Side-chain replacements in a nanobody against a Ner DNA-binding domain

The starting design is a nanobody (VHH) that lies across a largely helical face of its target, a Ner winged helix-turn-helix DNA-binding domain-containing protein. Every structure and binding outcome here is computed rather than measured.

Target sequence: MTRKEDPRADWHPEIIKAEIHKRGLSFRALSIQAGYSKDSLKSVLRTPCKPYQQIVADALGVAPETIWPSRYQTESYIQKAS

Starting nanobody: QVQLVQSGGGLVQAGGSLRLSCAASVRTSSIRFEGWYRQAPGKQRELVADILSDGSTHYADSGKGRFTISRDNAKNTVYLQMNRLKPEDTAVYYCHAYVRLGRFRFAWGQGTQVTVSS

Predicted complex (target, then binder):
Amino acid sequence: MTRKEDPRADWHPEIIKAEIHKRGLSFRALSIQAGYSKDSLKSVLRTPCKPYQQIVADALGVAPETIWPSRYQTESYIQKAS
Amino acid sequence: QVQLVQSGGGLVQAGGSLRLSCAASVRTSSIRFEGWYRQAPGKQRELVADILSDGSTHYADSGKGRFTISRDNAKNTVYLQMNRLKPEDTAVYYCHAYVRLGRFRFAWGQGTQVTVSS
């Protein structure tokens, strides 16, 4: 079982890094493009941060909920209300 | 290209209030998130507040309860209301945006000085 193939689990940090690198990018390059300190976006691998999650997800061409399902498991308050 | 035009700022006595404004040259639908950072002399630039496209907000502890971020979508403008200002709030304040215009782009305003005298 690969970490990326379980859609209910967050992607493993090394898979996220590899997917970024496949596109010719890096956390450092993305951080510098944003005008942040050179390693700022790396913090998203350990610490929830929706703006950083959006940046990484856009770089990978997927929704941030796909990469970090656990950080968006709020179905009980949003989905049920609508 | 994305331009962020800042206004507001200046000198104020401790306990006072200021409202910073940042008008974007792009439609709100293009904006993923926007926010305010600040940089005091000798310190790194730090987040003050941000607002995502869904309207959710986040505040750094240093201004929590005193600062309010808001957005006027009709004017493509984000505001930072700063109340009960303290001398430690003295810094250059920058607006910041992450936008999608074909490709993803980051923008920073030119900065505005906020000086809080005791």

Numbering runs sequentially along each chain, without an antibody scheme. In the binder's CDR1, R32 touches target Q54 and forms a salt bridge with D58, while F33 rests on target P51 and I55. In CDR2, D50 meets target P51, and L52 meets K50 and P51. In CDR3, H96 hydrogen-bonds to target Y36, Y98 and F104 reach target D58, and F106 covers target Q33, A34 and I55. Framework W108 lies against target G35 and Y36 and hydrogen-bonds to the A34 backbone.

Every replacement is in the binder, and each trial is compared with the template, the best design so far.

1. Is predicted binding stronger or weaker with Y98→E? Much weaker. The tyrosine lies along target Q54, I55 and D58 and hydrogen-bonds to D58, whereas the variant has no reliable pose. Glutamate removes the ring and would bring a negative charge near an aspartate, both plausible costs. Y98 stays.

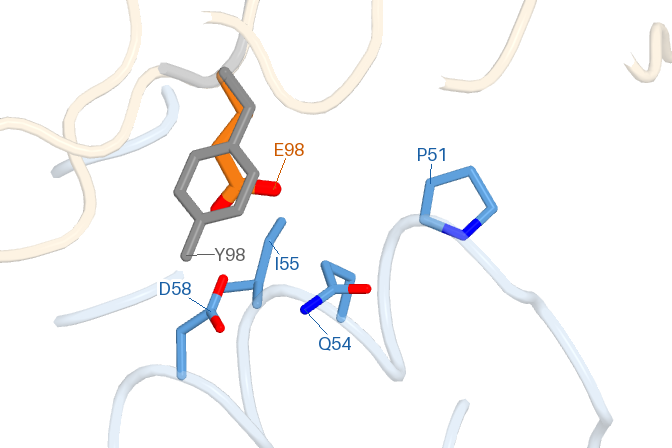
Y98→E overlaid on the template's pose, with the old side chain gray, the new one orange and target P51, Q54, I55 and D58 blue. Throughout, dashed lines are the polar contacts of just the one model drawn; the description keeps to bonds found in a majority of the models.

2. Is complex formation predicted to be favoured or disfavoured by H96→L? Strongly disfavoured. This CDR3 histidine both touches and hydrogen-bonds to target Y36, in a loop. With leucine, the binder cannot be placed confidently. A purely hydrocarbon side chain cannot make that bond, which may explain the loss. H96 stays.

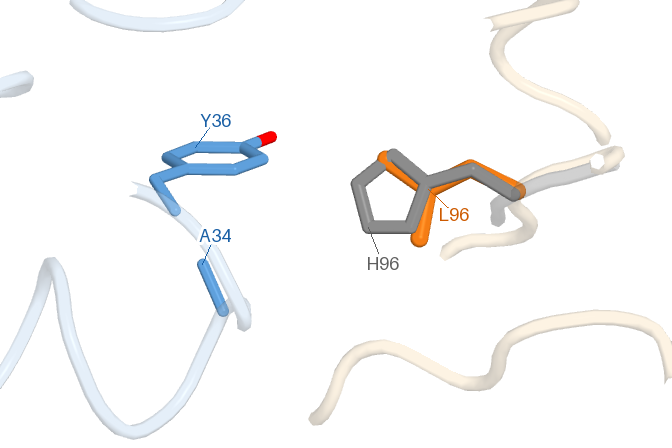
H96→L overlaid on the template's pose, near target A34 and Y36.

3. Does D50→S leave predicted binding unchanged? No, it goes up. Serine keeps the contact with target P51. Binder Y37 gains a hydrogen bond to target Y52, and binder H58 now meets target C49 and P51, although binder R32 leaves target Q54. Removing a charge beside the nonpolar proline probably helps this side of the interface settle. S50 enters the template.

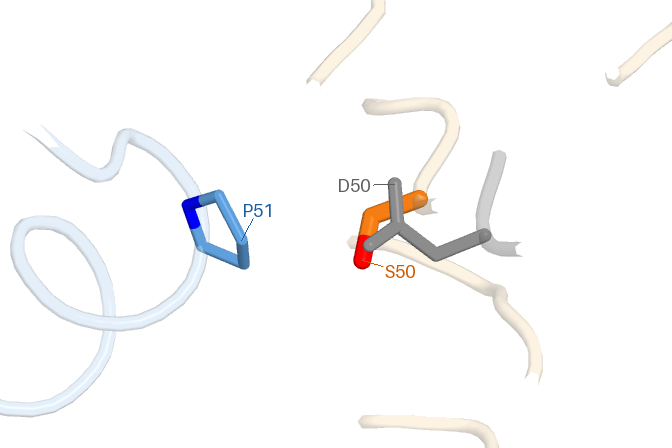
D50→S beside target P51.

4. What does F33→Y/F106→V do to the modelled strength of the complex? It weakens it greatly. In the template, both rings touch target I55, with binder F33 also on target P51 and binder F106 on target Q33 and A34. No dependable pose emerges for the variant. Tyrosine adds a hydroxyl at a nonpolar patch and valine covers far less surface, so either or both could be responsible. Both phenylalanines stay.

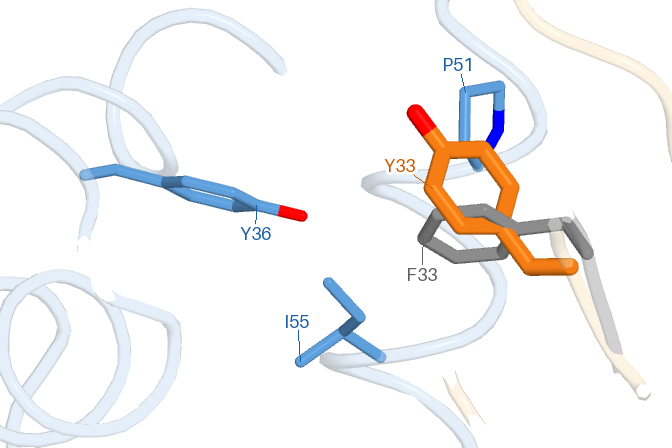
F33→Y overlaid on the template's pose, with target Y36, P51 and I55.

5. Would S56→T hurt how this binder sticks to the target? No, it is predicted to have no real effect. The CDR2 serine only grazes target K50, while threonine, with its extra methyl group, makes fuller contact. That small addition seems to count for little, and the template keeps S56.

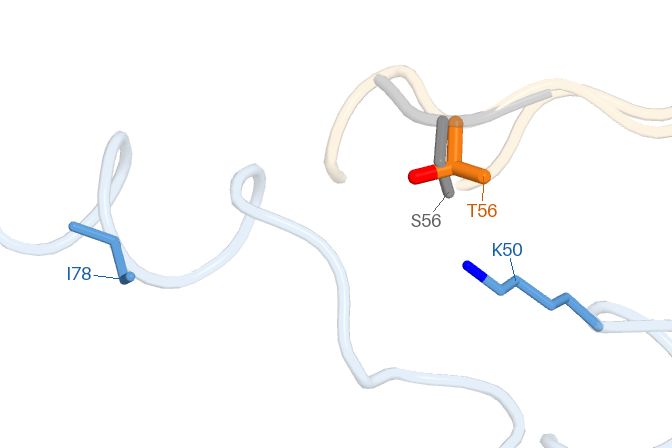
S56→T with target K50 and I78.

6. Is predicted binding stronger or weaker with S50→D/F104→Y? Much weaker. The aspartate hardly reaches target P51. Binder Y37 loses its bond to target Y52 and binder H58 leaves target C49 and P51, while binder R32 returns to target Q54. Y104 keeps the phenylalanine's contact with target D58 and adds a hydrogen bond. The reversal of trial 3's contacts casts suspicion on the restored charge, but this pair cannot separate the two effects. Neither replacement is kept.

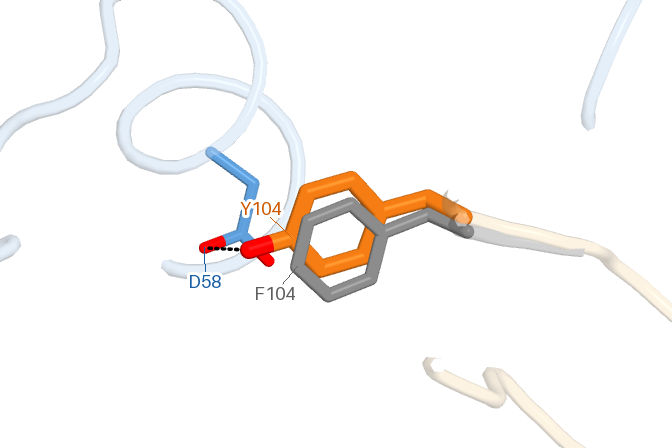
F104→Y beside target D58.

7. Is complex formation predicted to be favoured or disfavoured by F106→L? Strongly disfavoured. The CDR3 ring spans target Q33, A34 and I55, bridging two helical stretches, and the leucine variant's placement is uncertain. Since leucine is also hydrophobic, the site probably needs the ring's breadth and flat shape. F106 stays.

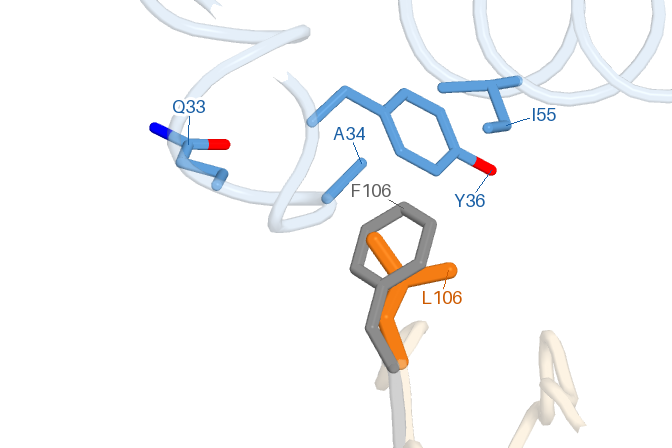
F106→L with target Q33, A34, Y36 and I55.

8. Does Y98→R leave predicted binding unchanged? No, it drops sharply. Arginine could in principle pair with target D58, yet no trustworthy pose replaces the tyrosine's contacts with target Q54, I55 and D58. Both charges have now fared badly here, suggesting that the position depends on a neutral ring against the helix, perhaps with its hydroxyl. Y98 stays.

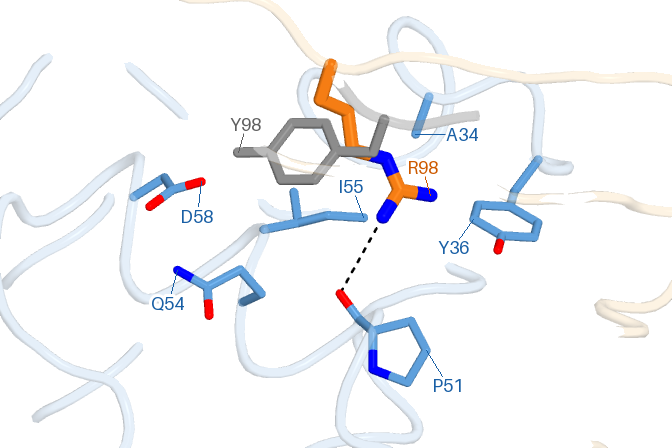
Y98→R with target A34, Y36, P51, Q54, I55 and D58.

9. What does S50→L/R100→Y do to the modelled strength of the complex? It strengthens it. Leucine, like serine, touches target P51, and its nonpolar surface may suit the proline better. At CDR3 position 100, neither arginine nor tyrosine holds a consistent contact with the target. The contacts do not explain the gain, and neither replacement can be credited alone. Both enter the template.

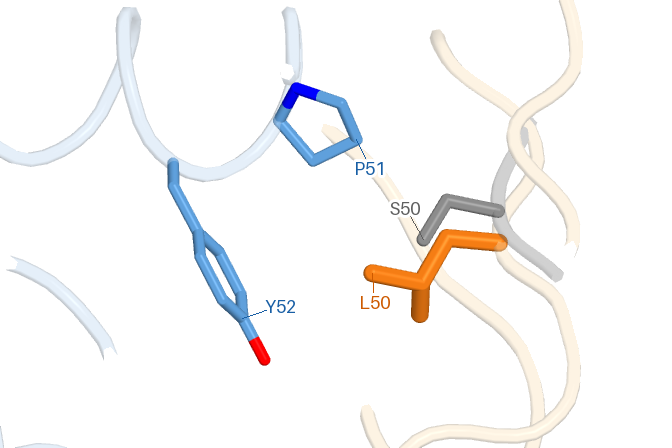
S50→L with target P51 and Y52.

10. Would H58→F hurt how this binder sticks to the target? No, little change is expected. Both rings at this CDR2 position rest against target C49 and P51. A flat surface appears to be enough, with no evident need for histidine's nitrogens. The template keeps H58.

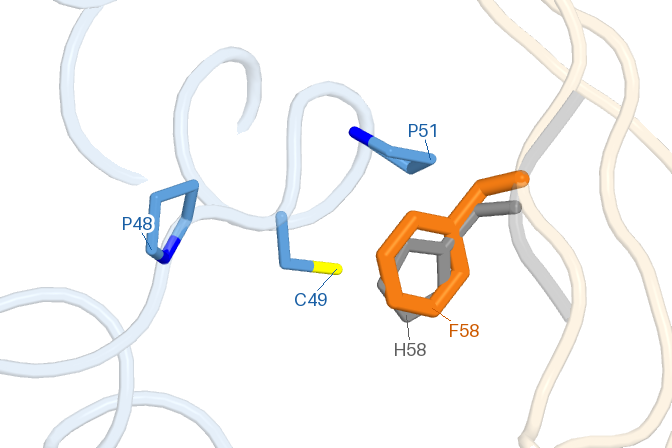
H58→F with target P48, C49 and P51.

11. Is predicted binding stronger or weaker with S56→N? Neither; it is about equal. In the current template the serine has no lasting target contact, and asparagine just brushes target K50. Together with trial 5, this suggests a peripheral position that tolerates small polar residues. S56 stays.

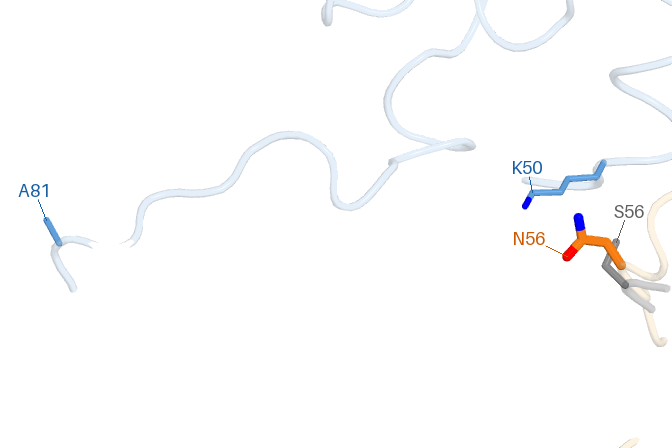
S56→N with target K50 and A81.

12. Is complex formation predicted to be favoured or disfavoured by F106→L, now on the template carrying L50 and Y100? Strongly disfavoured. Leucine retains target A34 but loses the ring's contacts with target Q33 and I55. Binder L47 also parts from target Y52. The shrunken footprint supports the idea that leucine is too small to span this site. F106 stays.

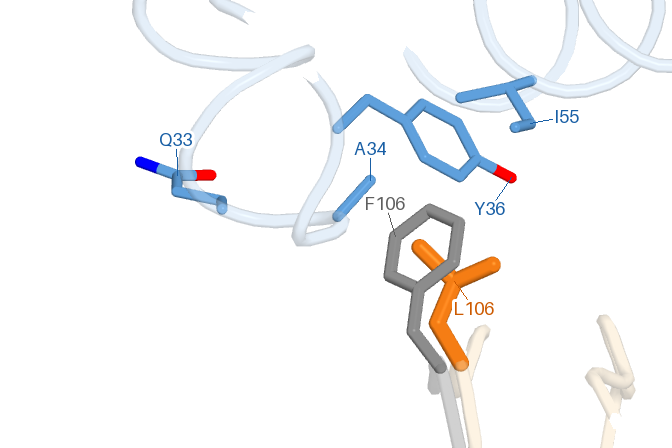
F106→L with target Q33, A34, Y36 and I55.

13. Does R32→Y leave predicted binding unchanged? No, it falls steeply. Tyrosine still touches target Q54 but cannot form arginine's salt bridge with target D58. Elsewhere, binder Q44 gains contact with target S37, and binder L47 loses target Y52. The missing charge pair is the likeliest cause, and R32 stays.

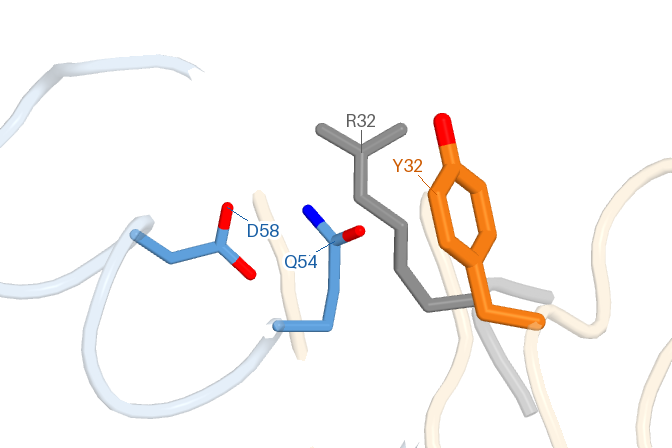
R32→Y with target Q54 and D58.

14. What does F104→Y alone do to the modelled strength of the complex? Nothing notable. Either ring leans on target D58, and this time the hydroxyl makes no hydrogen bond to it. This points further to the aspartate as the problem in trial 6, although the template has changed since then. F104 stays for now.

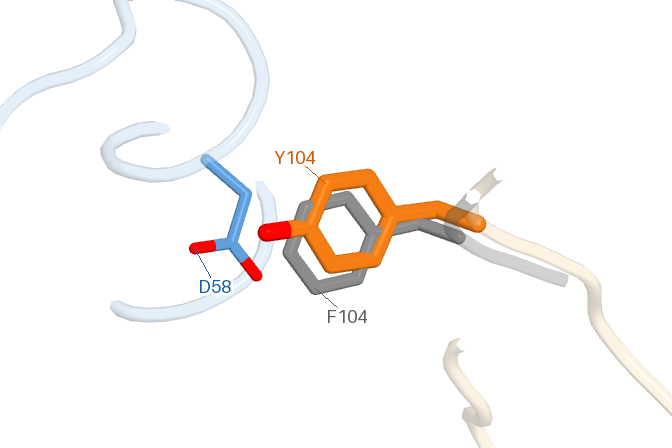
F104→Y beside target D58.

15. Would F104→R hurt how this binder sticks to the target? No, it is predicted to help. Arginine gives up the ring's contact with target D58, instead reaching target L30 and A59 and hydrogen-bonding to target Q33. Binder Y100 now touches target D58. Arginine forms no salt bridge here, so the gain probably comes from its long chain and polar tip extending the interface. R104 enters the template.

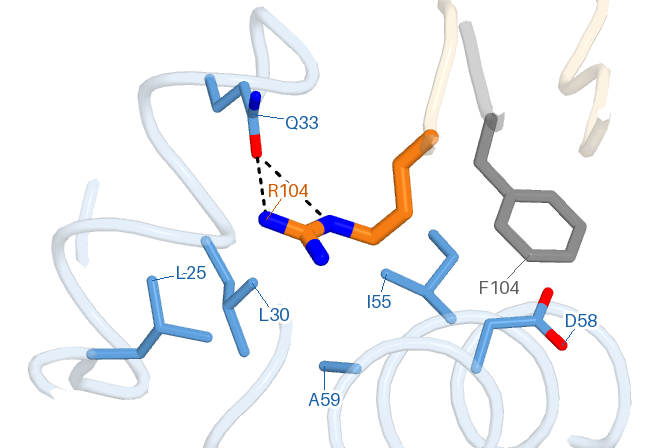
F104→R with target L25, L30, Q33, I55, D58 and A59.

16. Is predicted binding stronger or weaker with R32→L/F106→R? Much weaker. The template's R32 meets target Q54 and D58, and its F106 covers target Q33, A34 and I55, but the variant cannot be positioned with confidence. Leucine cannot make the salt bridge, and arginine would put a charge on a mostly nonpolar patch. Both positions have proved sensitive alone, though their shares here are unknown. Neither replacement is kept.

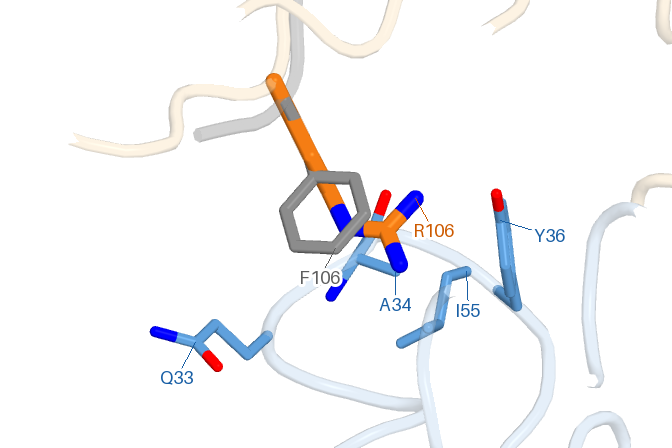
F106→R overlaid on the template's pose, with target Q33, A34, Y36 and I55.

The best design overall is the template from trial 15, which differs from the start by D50→L/R100→Y/F104→R. Its interface is confidently modelled, and it is predicted to bind far better than the starting design.

Final nanobody: QVQLVQSGGGLVQAGGSLRLSCAASVRTSSIRFEGWYRQAPGKQRELVALILSDGSTHYADSGKGRFTISRDNAKNTVYLQMNRLKPEDTAVYYCHAYVYLGRRRFAWGQGTQVTVSS

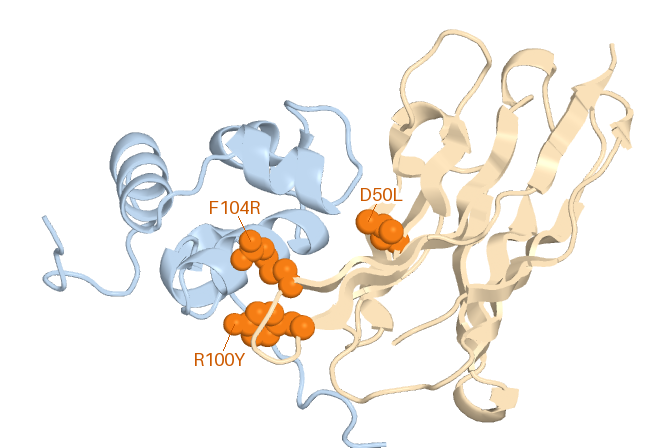
The final complex, with the target pale blue, the binder pale orange and side chains that differ from the start as orange spheres.

Against this target, the predictions favour aromatic cover around target I55, supplied by binder F33, Y98 and F106, although F33 is only tested in a pair. They also favour specific polar partners: binder R32 and Y98 for target D58, and binder H96 for target Y36. Binder W108 and Y37 contact the same target tyrosine but are untested.

Beside target P51, the predictions favour an uncharged residue at binder position 50, with leucine arriving together with Y100. At binder position 104, they prefer an arginine that reaches target L30, Q33 and A59 over a ring. Binder position 56 tolerates small polar residues, and 58 accepts histidine or phenylalanine.

The changes predicted to be costly, and so best avoided, are a charge at binder position 98, a smaller side chain at 106, leucine at 96, loss of the positive charge at 32 and aspartate at 50.